Mutations at the interface of a minibinder designed against Immunity protein 53

The starting design is an 80-residue helical minibinder that rests its first and third helices on the strands and neighbouring loops of its target, the bacterial Immunity protein 53.

Target sequence: MNKKWETYNPQWIVDIAKEQIPDKPEIIAALSKCIKAKIESRAYIYFVNGDNPNEPNSEWQFEENIMLEDKKNGTIVLDVLKENKIGGVEFLKYLK

Starting binder sequence: SLTVEEQMKYALVDAMKAVGKSSTVKDAKEAVEEGIEVLEAVAKANGNTPEALEELEDAVSELKIVAGYHIERLEAAERN

Folding the sequences together gives this model.
Amino acid sequence: MNKKWETYNPQWIVDIAKEQIPDKPEIIAALSKCIKAKIESRAYIYFVNGDNPNEPNSEWQFEENIMLEDKKNGTIVLDVLKENKIGGVEFLKYLK
Amino acid sequence: SLTVEEQMKYALVDAMKAVGKSSTVKDAKEAVEEGIEVLEAVAKANGNTPEALEELEDAVSELKIVAGYHIERLEAAERN
Repeated sequence: MNKKWETYNPQWIVDIAKEQIPDKPEIIAALSKCIKAKIESRAYIYFVNGDNPNEPNSEWQFEENIMLEDKKNGTIVLDVLKENKIGGVEFLKYLK
Repeated sequence: SLTVEEQMKYALVDAMKAVGKSSTVKDAKEAVEEGIEVLEAVAKANGNTPEALEELEDAVSELKIVAGYHIERLEAAERN
């Protein structure tokens, strides 16, 4: 089953980030640009291609994880990449 | 001084960073094992109280979940 890149509205994550990490405006700005997504499953959404992680020519250049709390989705984890990009969102509630 | 919760959170975030920066499955798995050792050391430094062990269990669970996604990406890349 092939998943595809589709239009996405990141505002719900942007709103959470403004509340919980207002001291990281570069992350908030990066989230607002996540308007294309590949929904891999209910537990993971990609905003950047995840192939060949951390290899020199890969789009996926990992920097850090940021944990946020959402009333609806519980704990979510942002996969933050270098150059102020957001790689994806992990939904810990759906991982068991 | 820091609470056991704060110590455990700092150790967890550092472990997740080490895992996410790994470029091979082997290195990612080693980073997980090293991260668990550090988390266990935090609990021990706090007396292995019921509170410290509960924080340890939660942190280990979260580390393994986050690491699992990265390891899956690395496994897919190594199959190519």

On binder helix 1, Met16 lies against target Asn65 and Met67, and Lys21 forms a salt bridge with target Glu63. Binder Gly20 and Ser22 make backbone hydrogen bonds to target Asn54. Helix 3 runs from target Leu92 and Leu95, past Glu90 and Tyr44, to the loop bearing Pro53. All structures and effects on binding described here are computed estimates, and none has been measured.

The first variant carries R73K in helix 3, where the arginine touches target Tyr46, Gly50, Pro53 and Trp60. Predicted affinity decreases sharply relative to the running best, here the starting design. The lysine only grazes these residues and target Tyr44. Since the charge is conserved, the site probably depends on the reach and broad, flat guanidinium group of arginine.

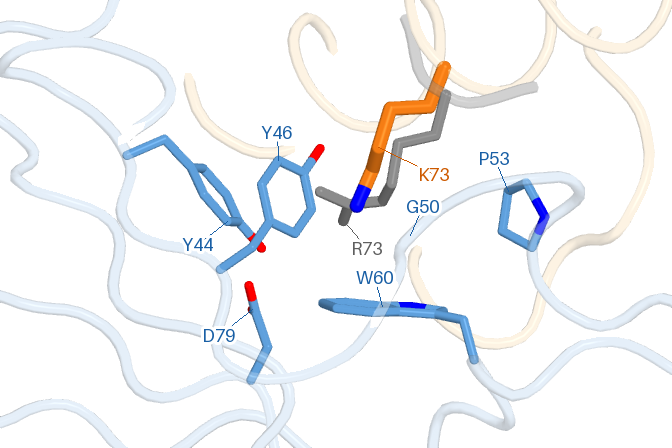
R73K beside target Tyr46, Gly50, Pro53 and Trp60, with the old side chain in gray, the new one in orange and target residues in blue. The close-ups each come from a single predicted structure, whose polar contacts are dashed; the text counts only contacts that most of the models share.

G20K adds a side chain to helix 1 where glycine offers only a backbone hydrogen bond to target Asn54. Modelled binding with G20K improves, and this variant becomes the running best. The lysine keeps that bond, lies against target Phe62 and forms salt bridges with target Asp79 and Glu90. The binder shifts, so that its Lys9 engages target Met67, Glu69 and Thr75 while its Lys21 loses the bridge to Glu63. Pairing a positive charge with the target's carboxylates plausibly drives the gain, perhaps helped by the new placement.

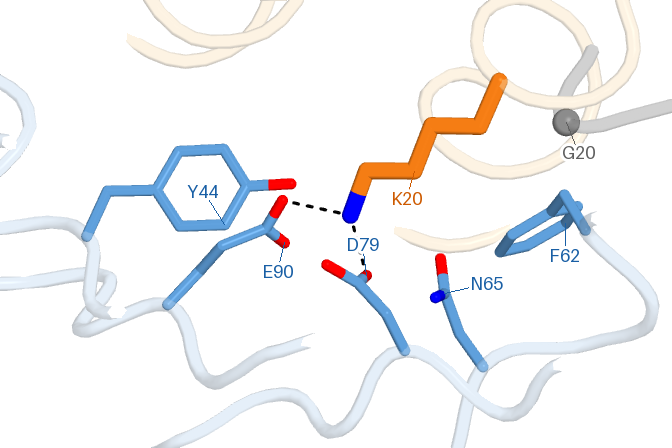
G20K with target Phe62, Asn65, Asp79 and Glu90.

V13I lengthens a helix 1 valine that touches target Met67. The mutation makes predicted binding much weaker. Isoleucine contacts target Asn65, Met67 and Val77, but binder Lys9 no longer lies against target Thr75, nor binder Leu12 against target Leu92. Even one added methylene group may wedge the helix away from its neighbouring contacts.

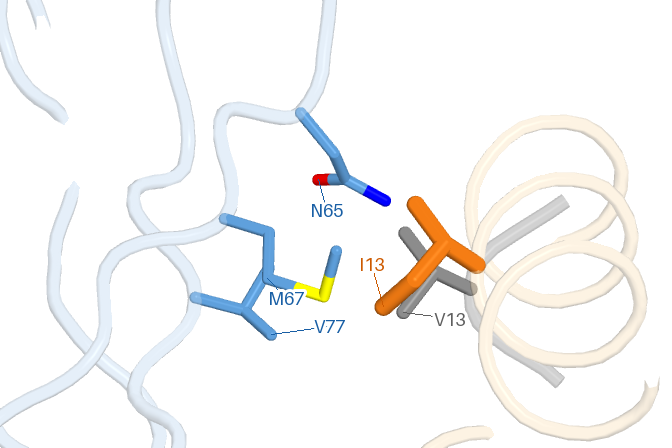
V13I with target Asn65, Met67 and Val77.

K9R replaces a helix 1 lysine that runs along target Met67, Thr75 and Leu92, with a salt bridge to Glu69 and a hydrogen bond to Thr75. The computed result is far weaker binding to the target. Arginine retains the salt bridge and the Met67 contact but loses Thr75 and Leu92, and binder Leu12 and Met16 also part from target Leu92. Positive charge alone appears insufficient, and the slimmer lysine probably fits better.

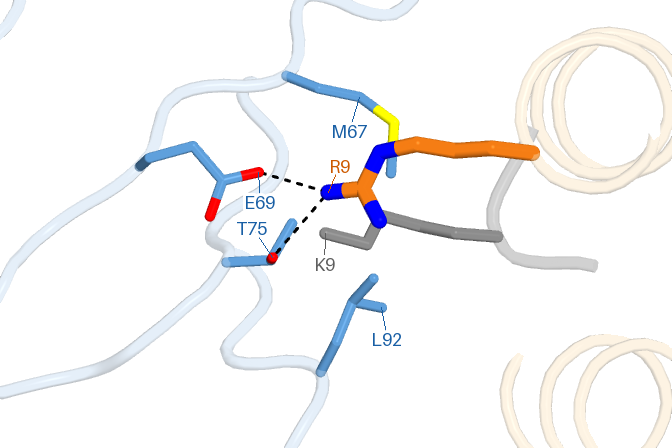
K9R with target Met67, Glu69, Thr75 and Leu92.

A77R modifies the end of helix 3, where alanine touches target Asn52. Predicted affinity holds about steady, and the mutation is not carried forward. Arginine keeps that contact and adds a salt bridge to target Glu55, while the bridge between binder Arg73 and target Asp51 disappears. The exchange may simply cancel out.

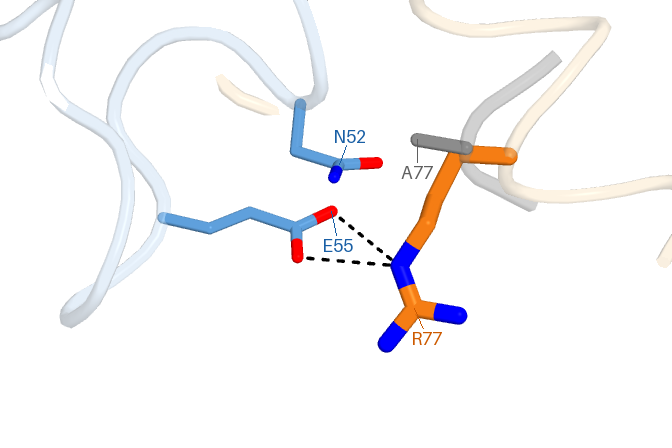
A77R with target Asn52 and Glu55.

K20Y puts an aromatic ring in place of the lysine that bridges target Asp79 and Glu90. Modelled engagement of the target wanes markedly. The binder adopts a different pose, with the tyrosine against target Asn65 and Val77 and hydrogen-bonded to Glu90. A neutral hydroxyl is probably a poor substitute for a charged amine at this acidic site, although the rearrangement makes a single cause hard to assign.

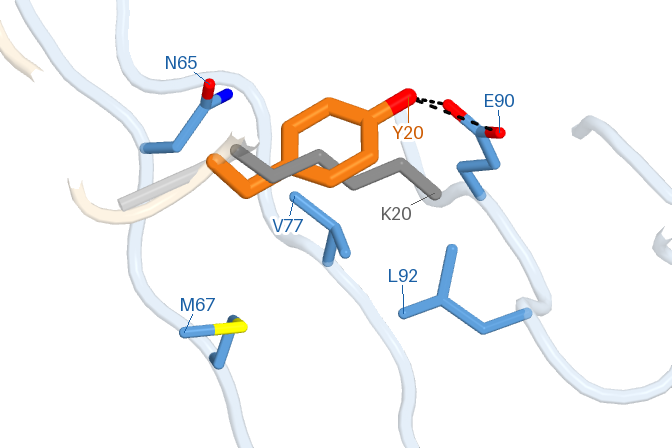
K20Y with target Asn65, Val77 and Glu90, the old binder superimposed on the new pose.

The next variant carries K9M, removing the amine that bonds to target Glu69 and Thr75 while keeping a long, unbranched side chain. Predicted affinity decreases greatly relative to the running best. Methionine only brushes target Met67, and binder Leu12 and Met16 lose target Leu92. The lysine's polar bonds may be what holds this part of helix 1 close enough for its hydrophobic neighbours to make contact.

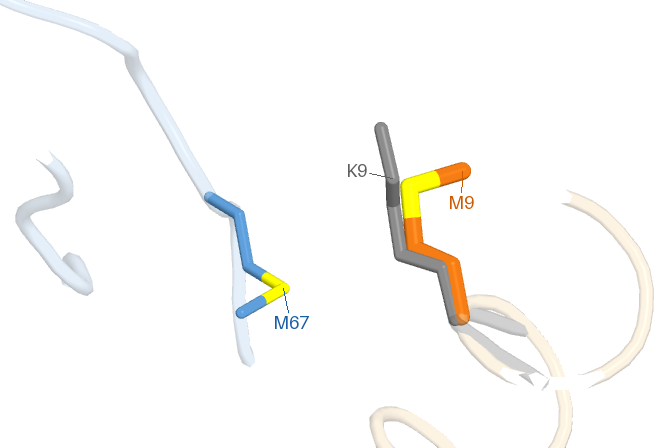
K9M with target Met67, the old binder superimposed on the new pose.

V13Y exchanges the valine beside target Met67 for a tyrosine. Computed binding with V13Y worsens considerably. The new residue hydrogen-bonds to target Glu64 and Asn65, but binder Lys9 loses its links to target Met67, Glu69 and Thr75. As with isoleucine, a larger residue at position 13 seems to win local contacts at the expense of more valuable ones.

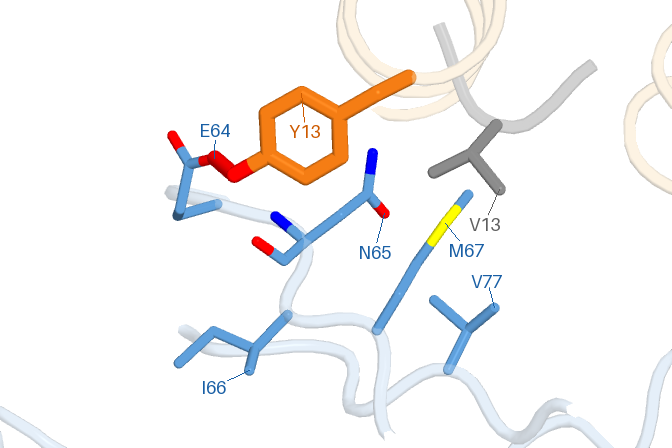
V13Y with target Glu64, Asn65 and Met67.

E62V replaces a helix 3 glutamate that touches target Leu95. It makes predicted binding little different, and the running best keeps its glutamate. Valine contacts target Leu95 and Lys96, while binder Leu12 loses target Leu92. That an acid and a small hydrophobic residue fare alike suggests a tolerant position.

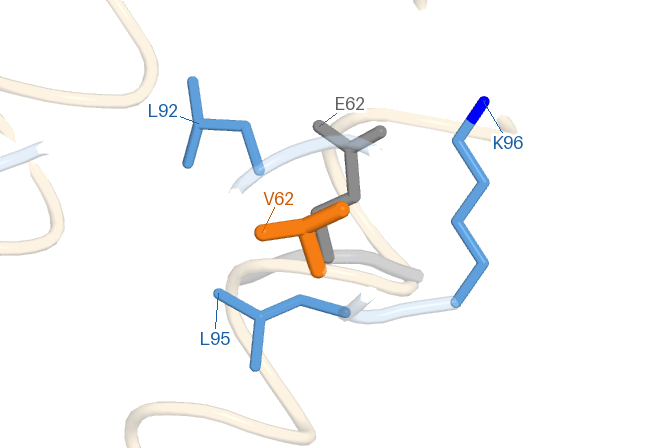
E62V with target Leu92, Leu95 and Lys96.

K17A trims a helix 1 lysine that lies against target Phe62 and Glu64. Much tighter binding is computed for this variant, which becomes the running best and now carries both G20K and K17A. Alanine touches target Phe62 and Asn65. In addition, binder Val13 reaches target Asn65, and binder Lys20 gains a hydrogen bond to it. Removing the long side chain probably lets the helix settle against the target strand, and alanine's preference for helices may also help.

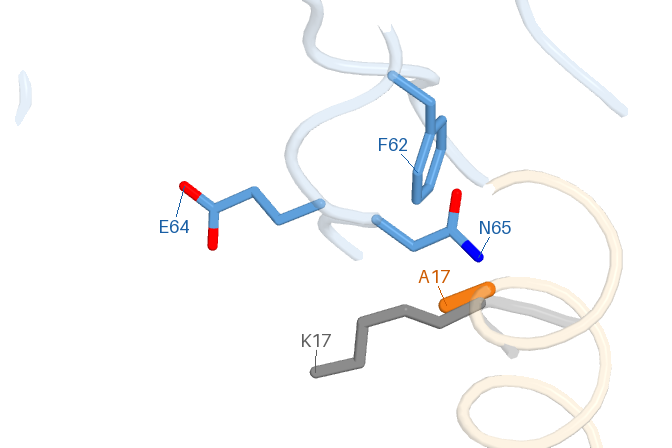
K17A with target Phe62, Glu64 and Asn65.

H70R modifies helix 3 at a histidine resting on target Pro53. Predicted affinity for the target falls. Arginine keeps Pro53 and reaches target Trp60, but binder Tyr69 loses contact with target Glu40 and Tyr44. The longer side chain may disturb the seating of its neighbour.

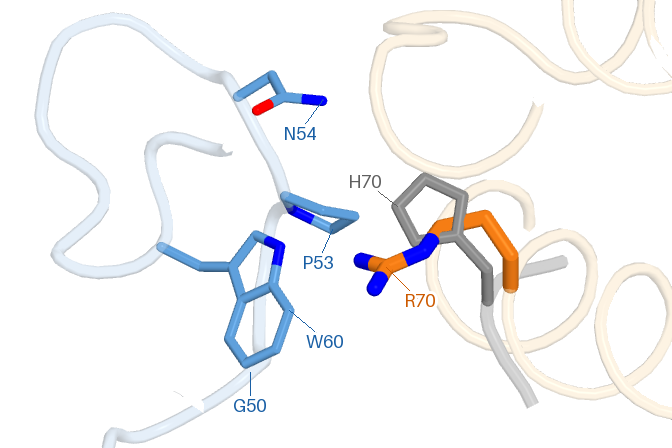
H70R with target Pro53 and Trp60.

V66I enlarges a helix 3 valine that touches target Leu95. Modelled engagement persists essentially unchanged, and the mutation is not retained. Isoleucine adds contacts with target Tyr44 and Glu90, but extra nonpolar surface next to a carboxylate presumably offers little benefit.

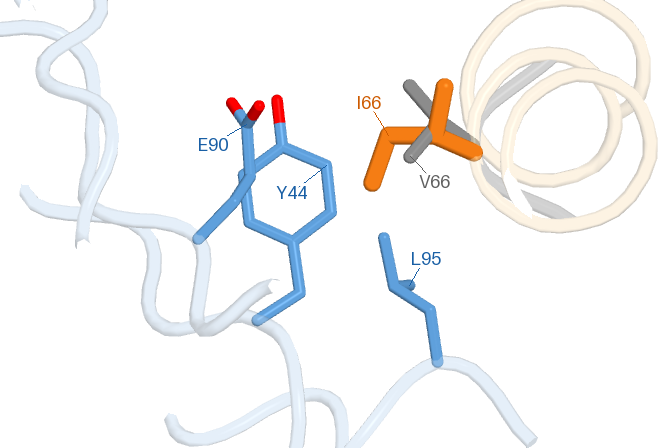
V66I with target Tyr44, Glu90 and Leu95.

Variant K9H places an imidazole ring where lysine spans target Met67, Glu69, Thr75 and Leu92. Predicted affinity decreases steeply relative to the running best. Histidine keeps only Met67, and binder Lys20 loses its hydrogen bond to target Asn65. Shorter and mostly neutral, histidine seems unable to supply the combination of reach, slimness and charge that arginine and methionine also fail to match.

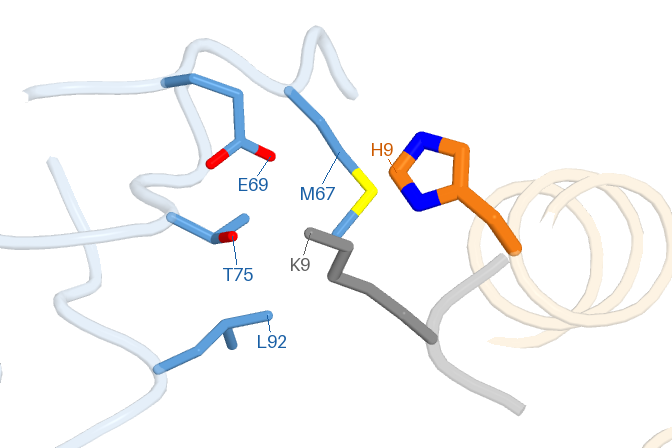
K9H with target Met67, Glu69, Thr75 and Leu92.

K20S substitutes a small polar residue for the lysine bonded to target Asn65, Asp79 and Glu90. Computed binding with K20S worsens greatly. Serine preserves the backbone bond to target Asn54 and the contact with Phe62, but the salt bridges and the Asn65 bond are gone. Together with the glycine and tyrosine results, this points to the long, charged side chain as the source of lysine's advantage.

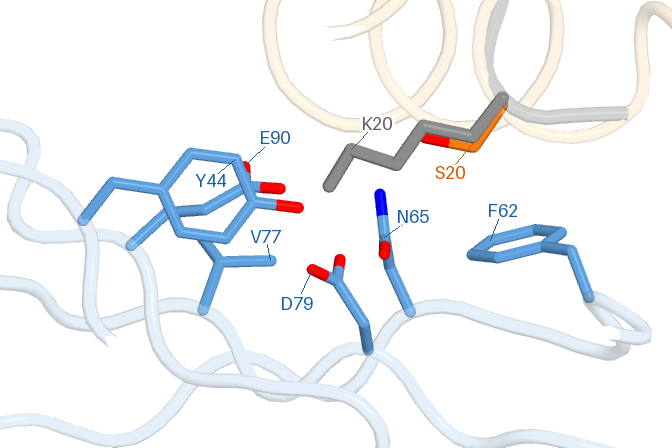
K20S with target Phe62, Asn65, Asp79 and Glu90.

A17Y introduces a ring where alanine meets target Phe62 and Asn65. The mutation makes predicted binding far weaker. Tyrosine touches target Phe62 and Glu64, as the original lysine does, and binder Val13 and Lys20 lose their links to target Asn65. The similar behaviour of chemically different large residues suggests that size is what matters here.

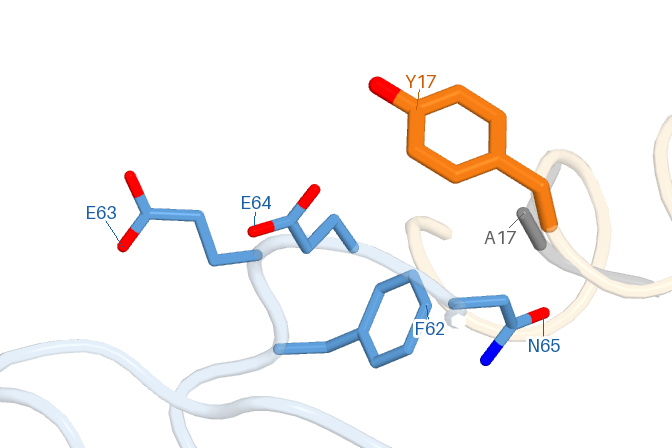
A17Y with target Phe62, Glu64 and Asn65.

V66S brings a hydroxyl to the position where valine touches target Leu95. Tighter binding is computed, and V66S joins the running best. Serine keeps the Leu95 contact and hydrogen-bonds to target Glu90, although binder Arg73 loses a salt bridge to target Glu40. A small hydrogen-bond donor probably suits the Glu90 carboxylate better than either valine or isoleucine.

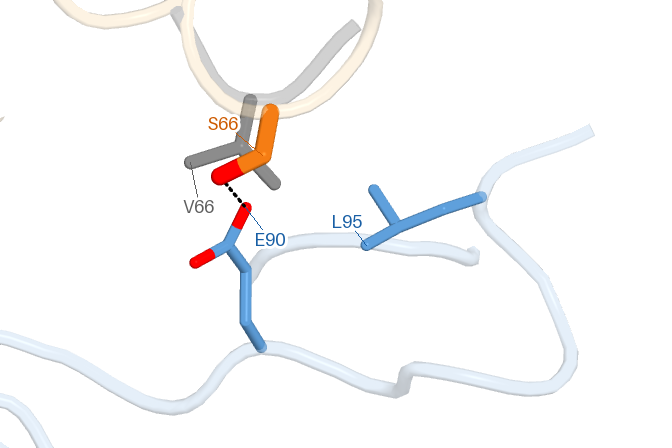
V66S with target Glu90 and Leu95.

Y69L modifies helix 3 at a tyrosine that contacts target Glu40, Ser41 and Tyr44 and hydrogen-bonds to Ser41. Predicted affinity holds roughly steady, so the tyrosine stays. Leucine lies against target Glu40, Tyr44 and Tyr46, binder Arg73 regains its bridge to Glu40, and helix 1 trades some contacts for others. The hydroxyl appears dispensable, or else these changes offset its loss.

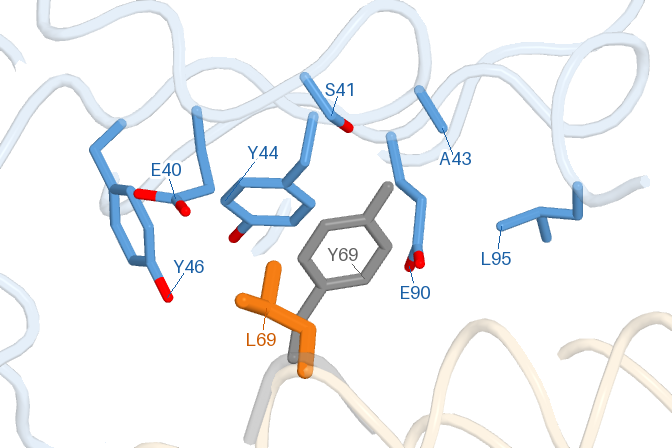
Y69L with target Glu40, Ser41, Tyr44 and Tyr46.

The best design overall combines G20K, K17A and V66S. It is predicted to bind far better than the starting design, and its interface is modelled with confidence.

Final binder sequence: SLTVEEQMKYALVDAMAAVKKSSTVKDAKEAVEEGIEVLEAVAKANGNTPEALEELEDAVSELKISAGYHIERLEAAERN

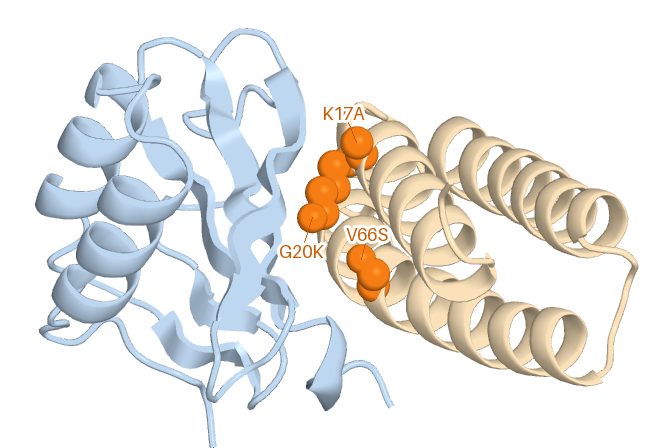
The whole final complex, with the target in pale blue, the binder in pale orange and the side chains that differ from the start as orange spheres.

The predictions favor a binder whose first helix is held by lysines at positions 9 and 20, the former pairing with target Glu69 and Thr75 and the latter with target Asn65, Asp79 and Glu90. No alternative tried at either position does as well, including arginine at position 9. Between them, compact side chains are preferred, with valine at 13 and alanine at 17 facing the target surface around Asn65. Added bulk at these positions is best avoided, even when it creates new contacts.

On helix 3, the predictions favor a small hydrogen-bond donor at position 66 beside target Glu90, histidine over arginine at 70, and arginine over lysine at 73 against the target's Pro53 loop. Binder positions 62, 69 and 77 tolerate the substitutions tried, with no clear predicted gain. At the positions that carry this interface, shape appears to count alongside charge, so even a conservative mutation can be costly to predicted binding.